# Editing an antibody against a bacterial growth inhibitor

This site on a bacterial growth inhibitor posed a mixed chemical problem: nonpolar side chains on loops and a helix lay beside charged groups and exposed backbone. An antibody Fv had to cover the greasy surfaces without burying polar groups unpaired. All structures and binding outcomes here were computed, not measured.

Target: MPNTIGSKFGDVVLVPFPFTDQTVSKKRPAVVVSSDAYHRDRPDVIVAAITSRIAKTAVSVGDVLIEDWREAGLVKASLIKPVFTTVEQRLILRKLGALQPTDLVALRTAIQQVIG

Starting Fv: VH: EVQLQQSGPELVQPGASVKISCKTSGYTPISNRIHWVKQSHGKSLEWIGGISTIIGVASYKQSFKDKATLTVDKSSSTAYMELNSLTSEDSAVYYCATLLFIYWGQGTLVTVSA VL: DILLTQSPAILSVSPGERVSFSCRASQSIDDLLHWFQQRINGSPRLLIEYLSDLASGIPSRFSGSGSGTDFTLTINSVESEDIADYYCQQGYSKYRTFGSGTKLEIK

Co-folded model of the target and the binder:
Amino acid sequence: MPNTIGSKFGDVVLVPFPFTDQTVSKKRPAVVVSSDAYHRDRPDVIVAAITSRIAKTAVSVGDVLIEDWREAGLVKASLIKPVFTTVEQRLILRKLGALQPTDLVALRTAIQQVIG
Amino acid sequence: EVQLQQSGPELVQPGASVKISCKTSGYTPISNRIHWVKQSHGKSLEWIGGISTIIGVASYKQSFKDKATLTVDKSSSTAYMELNSLTSEDSAVYYCATLLFIYWGQGTLVTVSA
Amino acid sequence: DILLTQSPAILSVSPGERVSFSCRASQSIDDLLHWFQQRINGSPRLLIEYLSDLASGIPSRFSGSGSGTDFTLTINSVESEDIADYYCQQGYSKYRTFGSGTKLEIK
């Protein structure tokens, strides 16, 4: 069987993300937090939400600031929020980029603070 | 809420060095940066540089590369800026700022006396 | 370096008047322009991020507009508490730069 490696830990992707009201999905940037081993044999990925509303967003445990946003394929500085969801790989709309090494370290730290 | 507390005013002689501290209290995101800004009396704001709080790597405006040294002590949540070889042109208020300049310290007045 | 030029250096207006602050960038910076207020003896305070988005707690009389290289901050009806210096800042490059500033005075 061929291994399809469409997504990697730290990839920044555009996904359909559900609202809290669950009647409408929006397209949102997100970061892949599931491992490469997970992706080899499963049809889905686990992602964390990204928001650019930094000045209006309460900052709390598990938040990661992406200041190297351009290299990550984003259009402005953004926060990774510890809001996780599982998305089928086929529903990934496109890859925007990938986190830089400093932000990858921060993401791993945040996952340990939130998930354990 | 995030607060930045800077060290007090400094009166120094030309040619000396000074080290300004900036202590963060409250929660900040992981991989946050501390930025430093100079404001000469009655003049505009000038970005000096910024330092990552997770890896301690600093970036500087070219004109400050030989003037300023940024460090961070993670255990005390304190960032430092050292200014060397002081001249009267270095007399200014120096600010630290974080979370993309949303939070600012109160400023530290540095006066280089003739 | 990306240069930001603000004009005029000083604006003098009466209370209730509409006032506009100009900021010009030496190159296109998309919508990555921010505005700061600094009252006398105070630290800078974020007013507007990303061209037109008001920061938390900023009155709706403040607004921002523009594109590319030419940007405007507007106070629709000036109040006495608005006496301050106003700075633009670009977020386009890692090496942030601030504009030269405009002082607002009330007649």
């Amino acid at each position: 069987m061929p291994n399809t490696i469409g997504s990697k830990f730290g990839d920044v992707v555009l996904v359909p993300f559900p609202f809290t009201d669950q009647t409408v999905s929006k397209k949102r940037p997100a970061v892949v937090v599931s491992s490469d081993a997970y992706h080899r044999d499963r049809p889905d990925v686990i992602v964390a939400a990204i928001t650019s509303r930094i000045a209006k967003t309460a900052v709390s445990v598990g938040d990661v600031l992406i200041e190297d946003w351009r290299e990550a394929g984003l259009v402005k500085a953004s926060l990774i929020k510890p809001v996780f969801t599982t998305v089928e790989q086929r529903l990934i709309l496109r890859k925007l980029g990938a986190l830089q090494p400093t932000d990858l370290v921060a993401l791993r730290t945040a996952i340990q603070q939130v998930i354990g | 809420e995030v607060q930045l507390q800077q060290s007090g005013p400094e009166l120094v002689q030309p040619g000396a060095s000074v080290k300004i501290s900036c202590k963060t209290s409250g929660y900040t995101p992981i991989s946050n940066r501390i930025h430093w800004v100079k404001q000469s009396h009655g003049k505009s704001l000038e970005w000096i540089g910024g330092i990552s709080t997770i890896i301690g790597v600093a970036s500087y405006k070219q004109s400050f590369k030989d003037k300023a040294t940024l460090t961070v002590d993670k255990s005390s949540s304190t960032a430092y800026m050292e200014l060397n070889s002081l001249t009267s042109e270095d007399s200014a208020v120096y600010y630290c700022a974080t979370l993309l300049f949303i939070y600012w310290g109160q400023g530290t007045l540095v006066t280089v006396s003739a | 370096d990306i240069l930001l030029t603000q004009s005029p250096a000083i604006l003098s207006v009466s209370p209730g008047e509409r006032v506009s602050f100009s900021c010009r960038a030496s190159q296109s910076i998309d919508d990555l322009l921010h505005w700061f207020q600094q009252r006398i003896n105070g630290s800078p305070r974020l007013l507007i991020e990303y061209l037109s988005d008001l920061a938390s707690g900023i009155p709706s009389r403040f607004s921002g507009s523009g594109s590319g290289t030419d940007f405007t901050l507007t106070i629709n009806s000036v109040e006495s508490e608005d006496i301050a210096d106003y700075y633009c800042q670009q977020g386009y490059s890692k090496y942030r730069t601030f504009g030269s500033g405009t002082k607002l005075e009330i007649k």

H: and L: mark the antibody's heavy and light chains, and unprefixed residues belong to the target. Numbering is sequential along each chain. Each variant was built on the incumbent, the best design up to that point, and compared with it.

## H:serine 31 to isoleucine, H:asparagine 32 to glycine, L:aspartate 30 to arginine

This variant was predicted to bind better and became the incumbent. In CDR-L1, L:Arg30 hydrogen-bonded to the Val75 backbone, where aspartate had made no steady contact. In CDR-H1, H:Ile31 gave up serine's bond to the Leu65 backbone and H:Gly32 only grazed the target, but H:Arg33 gained a backbone bond to Glu67. The new bonds may have outweighed the loss.

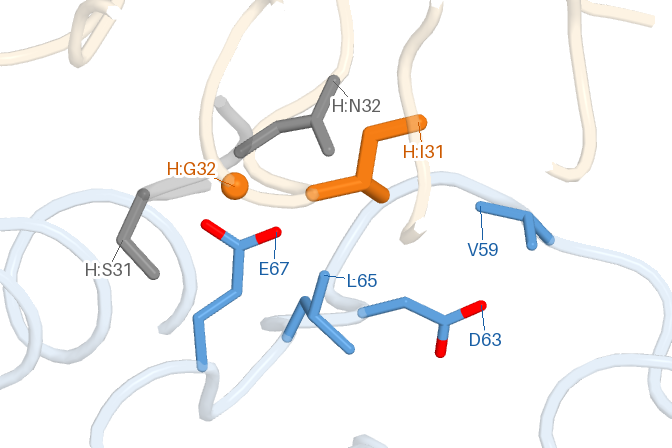
H:serine 31 to isoleucine and H:asparagine 32 to glycine near Asp63, Leu65 and Glu67, with old side chains gray, new ones orange and the target blue. Dashes in these pictures mark polar contacts in a single prediction; some don't hold up in repeat predictions, and the text doesn't count them.

## H:threonine 28 to isoleucine, H:isoleucine 30 to threonine, H:leucine 99 to asparagine, L:arginine 30 to serine

The computed verdict was a large loss. No reliable pose emerged. H:Ile30 had rested against the helix at Ala106, Thr109 and Ala110, and H:Leu99 against Ile54, Val59 and Leu65. Making both polar while removing L:Arg30 plausibly cost too much at once.

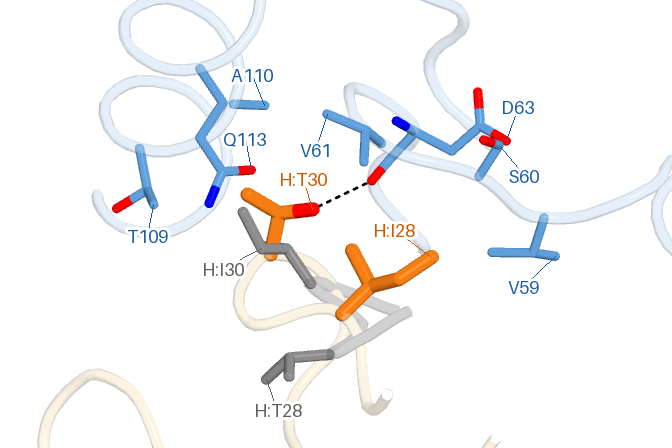
H:isoleucine 30 to threonine and H:threonine 28 to isoleucine, with Val61, Thr109 and Ala110.

## H:isoleucine 31 to phenylalanine, H:isoleucine 34 to methionine, H:isoleucine 55 to leucine, H:leucine 100 to isoleucine

This variant was expected to keep roughly the incumbent's affinity and was set aside. H:Phe31 reached Val59, H:Leu55 kept Thr102 but lost Val105, and H:Ile100 traded Leu65 for Ile54. H:Met34 stayed clear of the target. The nonpolar exchanges seemed to balance.

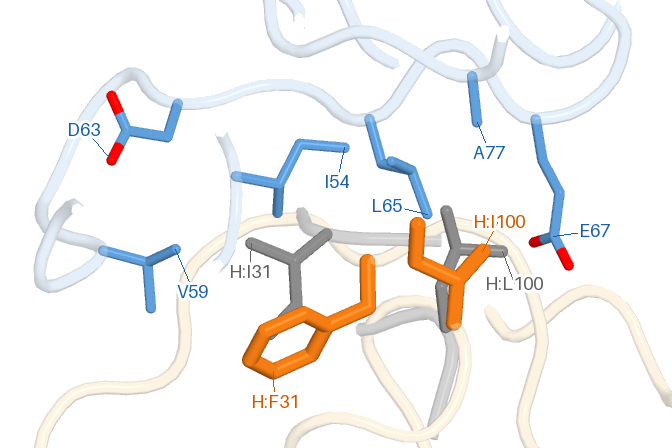
H:leucine 100 to isoleucine and H:isoleucine 31 to phenylalanine near Ile54, Val59 and Leu65.

## H:histidine 35 to tyrosine, L:glycine 91 to serine, L:tyrosine 92 to glutamate

Placed in the incumbent, these edits left predicted binding about where it was and were not kept. H:Tyr35 preserved histidine's hydrogen bond to Glu67, and L:Ser91 remained marginal. L:Glu92 bonded to Arg70 through its backbone, as tyrosine had, which may explain why so different a side chain was tolerated.

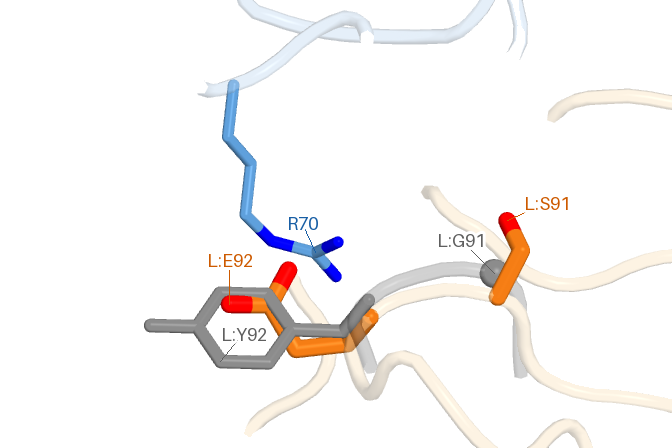
L:tyrosine 92 to glutamate and L:glycine 91 to serine beside Arg70.

## H:proline 29 to phenylalanine, H:isoleucine 102 to leucine, L:glycine 91 to aspartate, L:arginine 96 to tyrosine

This variant bound better in the model and became the incumbent. The edited residues explained little: H:Leu102, in CDR-H3, covered Ile54 and Ala55 as before, and the others made little or no contact. Elsewhere, backbone bonds formed from H:Ile31 to Leu65 and from L:Leu54 to Lys56, suggesting an indirect benefit.

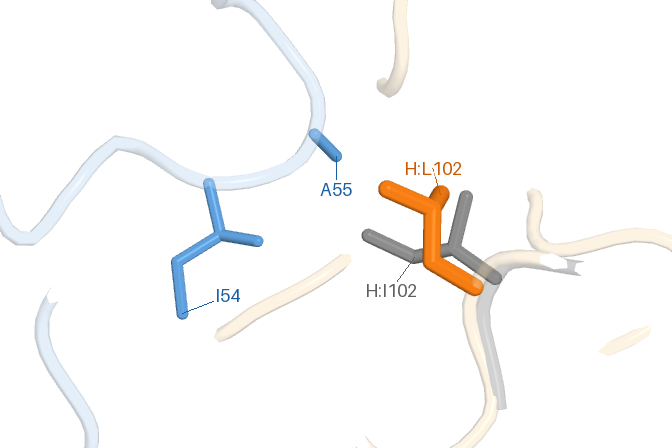
H:isoleucine 102 to leucine beside Ile54 and Ala55.

## H:isoleucine 55 to leucine, H:leucine 99 to glycine, H:leucine 100 to alanine

The verdict was a predicted gain, and all three edits were carried forward. The shrunken CDR-H3 residues surrendered their packing on Val59, Leu65 and Glu67, while H:Leu55, in CDR-H2, moved from Val105 to Pro101 and kept Thr102. The pose shifted, bringing H:Thr28 onto Val61 and H:Phe29 onto Val59 and Asp63. Less bulk perhaps let the antibody settle differently.

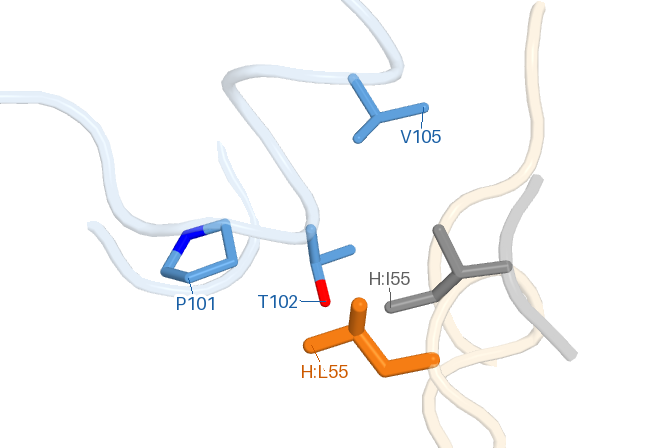
H:isoleucine 55 to leucine near Pro101, Thr102 and Val105.

## H:threonine 28 to serine, H:arginine 33 to tyrosine, H:tyrosine 103 to leucine, L:serine 93 to arginine

This variant was expected to lose affinity and was dropped. H:Tyr33 offered Asp68 a neutral hydrogen bond in place of arginine's salt bridge. H:Ser28 lost its hold on Val61, and H:Leu103 left Val59, while L:Arg93 kept the backbone bond to Arg70. Any of the three losses could have mattered.

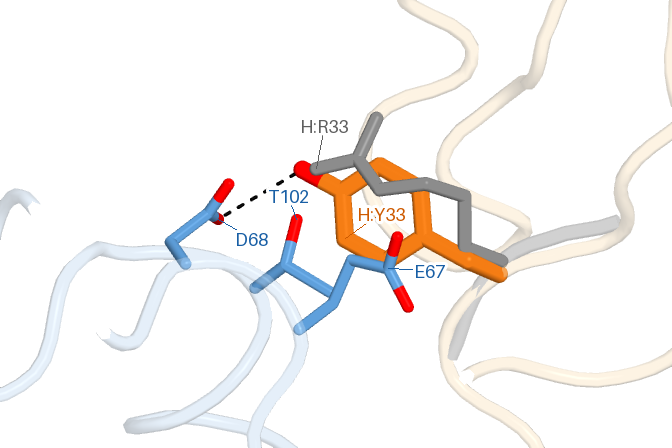
H:arginine 33 to tyrosine near Glu67, Asp68 and Thr102.

## H:leucine 102 to lysine, L:alanine 55 to phenylalanine, L:aspartate 91 to asparagine

These edits shifted predicted binding sharply for the worse, so the incumbent stood. Leucine had packed against Ala55, whereas H:Lys102 only brushed Ile54, Val59 and Leu65. A charge among those nonpolar residues was probably costly, although L:Phe55 now covered Ala55 and L:Asn91 still bonded to Arg70.

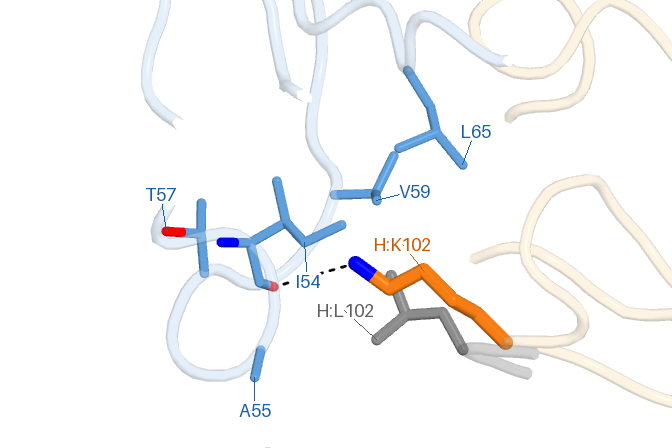
H:leucine 102 to lysine near Ile54, Ala55, Val59 and Leu65.

## H:phenylalanine 29 to threonine, H:isoleucine 30 to glycine, H:glycine 99 to leucine

This variant was predicted to bind about as well and was not adopted. H:Thr29 took over the helix patch vacated by H:Ile30 and hydrogen-bonded to Gln113, while H:Gly30 paired with the Leu65 backbone. H:Leu99 covered Val59 and Leu65, formerly contacted by H:Phe29. Keeping both surfaces occupied apparently mattered more than which residues did it.

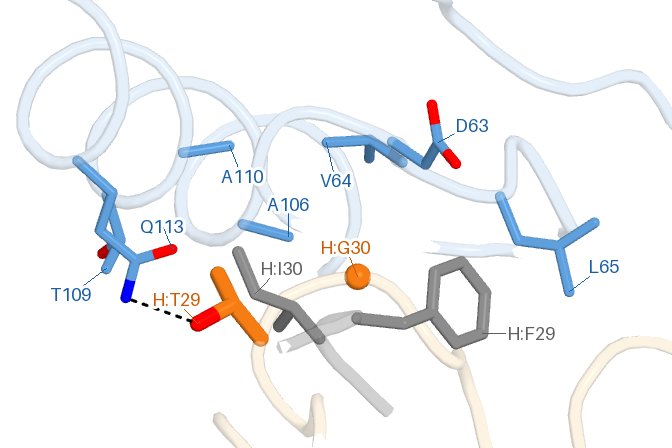
H:phenylalanine 29 to threonine and H:isoleucine 30 to glycine near Leu65, Ala106, Thr109 and Gln113.

## H:phenylalanine 29 to leucine, H:alanine 100 to asparagine, L:aspartate 91 to serine

The computed verdict was a loss, and the edits were discarded. H:Leu29 kept Val59 and Asp63 but lost Leu65. H:Asn100 put an amide near Ile54 and Leu65 without an evident bonding partner, possibly a further cost. L:Ser91 retained the backbone bond to Arg70.

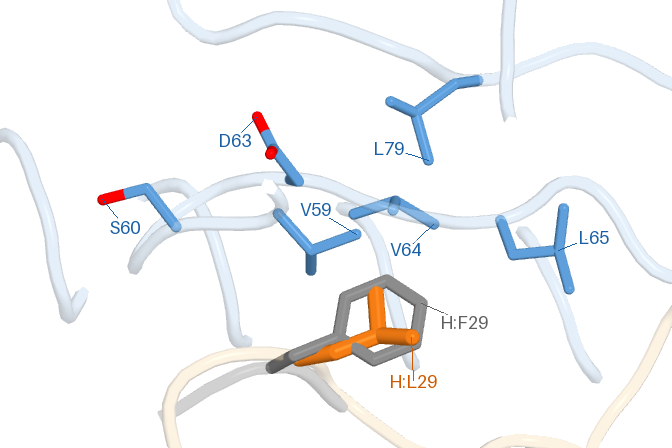
H:phenylalanine 29 to leucine near Val59, Asp63 and Leu65.

## H:isoleucine 30 to tyrosine, H:glycine 32 to lysine, H:arginine 33 to isoleucine, L:tyrosine 50 to aspartate

This variant was expected to lose much affinity and was rejected. H:Tyr30 left the helix for Val59. H:Lys32 and H:Ile33 touched Glu67, but the backbone bonds to it vanished, along with the Asp68 salt bridge. In CDR-L2, L:Asp50 lost tyrosine's packing on Ser52 and Lys76 and its bond to Ala77. No single cause could be separated.

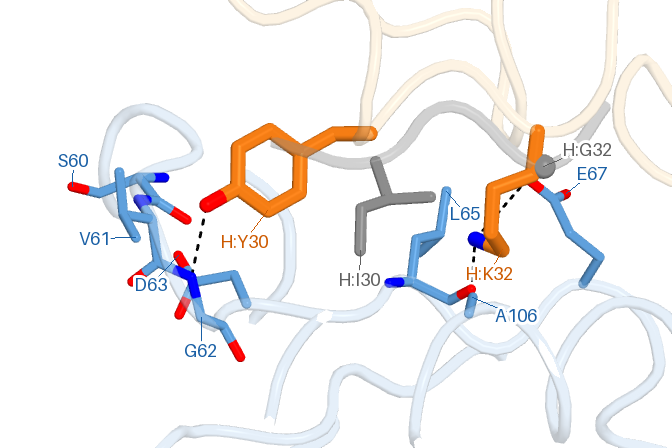
H:isoleucine 30 to tyrosine and H:glycine 32 to lysine near Val61, Glu67 and Ala106.

## H:isoleucine 30 to leucine, H:glycine 32 to proline, H:serine 52 to aspartate, H:leucine 102 to phenylalanine

In the incumbent, these edits greatly weakened modelled binding and were not kept. H:Leu30 held only Ala106 of the helix patch. H:Pro32, lacking an amide hydrogen, lost glycine's backbone bond to Glu67. H:Asp52 still bonded to Thr102 and H:Phe102 added Val59, so the CDR-H1 edits seemed the likelier causes.

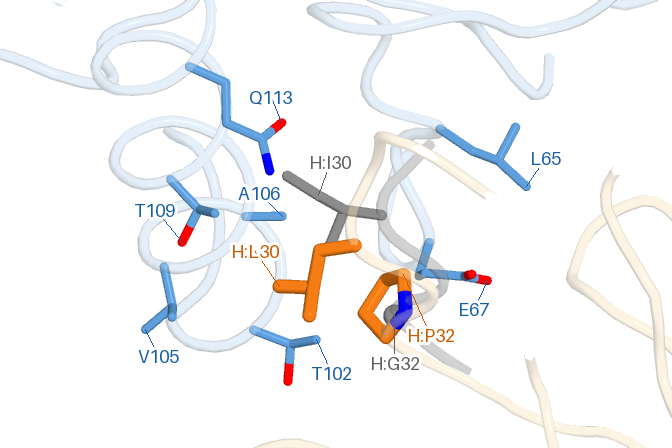
H:isoleucine 30 to leucine and H:glycine 32 to proline near Glu67, Ala106 and Thr109.

## H:arginine 33 to histidine, H:isoleucine 54 to glutamine, L:aspartate 91 to glutamate, L:serine 93 to tyrosine

This variant was predicted to bind far worse and was dropped. H:His33 hydrogen-bonded to Glu67 but made no salt bridge to Asp68. Polar H:Gln54 kept only Val105, where isoleucine had also covered Thr102 and Ala106. Both light-chain residues retained backbone bonds to Arg70 and L:Glu91 added a bond to Trp69, evidently too little compensation.

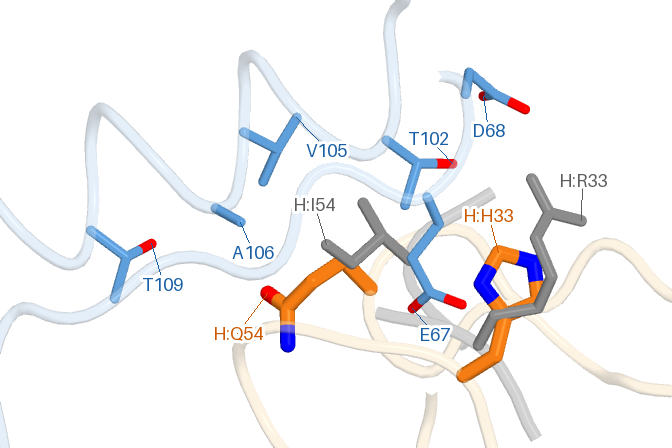
H:arginine 33 to histidine and H:isoleucine 54 to glutamine near Glu67, Asp68 and Val105.

## H:isoleucine 30 to alanine, H:glycine 99 to alanine, L:aspartate 91 to arginine

The verdict was a large predicted loss, leaving the incumbent in place. H:Ala30 lost the helix, probably being too short, and H:Ala99 added only Leu65. L:Arg91 kept its backbone bond but brought positive charge near Arg70, a possible repulsion. The salt bridge from L:Asp31 to Lys76 also disappeared.

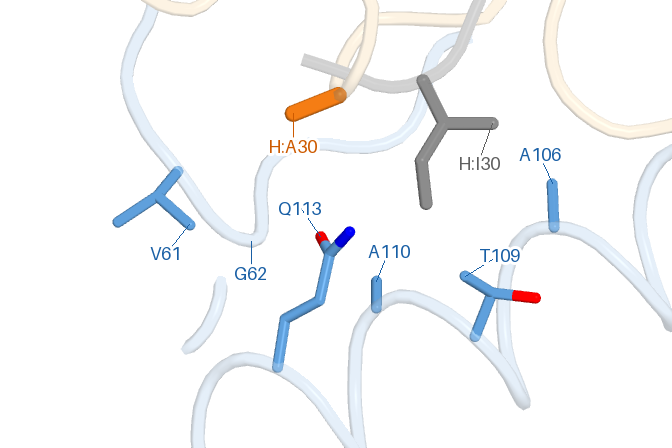
H:isoleucine 30 to alanine near Ala106, Thr109 and Ala110.

## H:phenylalanine 29 to leucine, H:glycine 99 to leucine, L:tyrosine 95 to leucine

This variant was expected to roughly match the incumbent's affinity and did not replace it. H:Leu29 kept Val59 but lost Asp63 and Leu65, while L:Leu95 stayed off the target. H:Leu99 covered Val59 and Leu65, perhaps supplying the compensation that the earlier H:Leu29 variant had lacked.

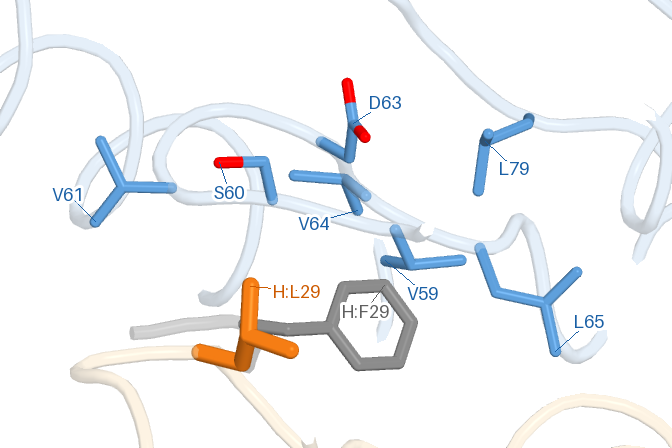
H:phenylalanine 29 to leucine near Val59, Ser60 and Leu65.

## The best design and what the target wanted

The best design combined the edits of the first, fifth and sixth variants. It had a confidently modelled interface and was predicted to bind far better than the start.

Final Fv: VH: EVQLQQSGPELVQPGASVKISCKTSGYTFIIGRIHWVKQSHGKSLEWIGGISTILGVASYKQSFKDKATLTVDKSSSTAYMELNSLTSEDSAVYYCATGAFLYWGQGTLVTVSA VL: DILLTQSPAILSVSPGERVSFSCRASQSIRDLLHWFQQRINGSPRLLIEYLSDLASGIPSRFSGSGSGTDFTLTINSVESEDIADYYCQQDYSKYYTFGSGTKLEIK

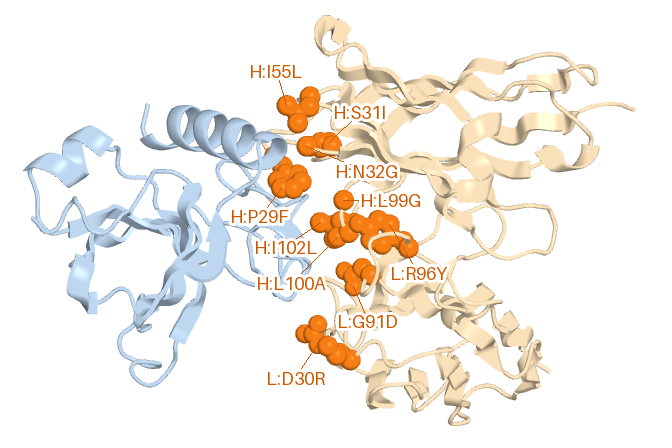
The final complex, with the target pale blue, the binder pale orange and side chains that differ from the start as orange spheres.

Edits always came in groups, so individual preferences remained inferences. The predictions favored branched nonpolar side chains on the helix: H:Ile30 against Ala106, Thr109 and Ala110, and H:Ile54 and H:Leu55 across the stretch from Pro101 to Ala106. Replacing H:Ile30 was tolerated only when a neighbor took over its patch. Val59 and Leu65 favored nonpolar cover, from H:Phe29 or H:Leu99, and Ala55 suited leucine or isoleucine at H:102.

Among polar contacts, the predictions favored H:Arg33 pairing with Asp68 and H:Gly32 bonding to Glu67 through its backbone. The best design also set L:Arg30, L:Asp31 and L:Tyr50 against the stretch from Val75 to Ala77. Arg70 was held by the CDR-L3 backbone, although every variant that replaced L:Asp91 fared worse.

The changes to avoid, by these predictions, were leaving the helix patch uncovered, removing the charge of H:Arg33, putting proline or lysine at H:32, and placing polar or charged side chains against the nonpolar surfaces.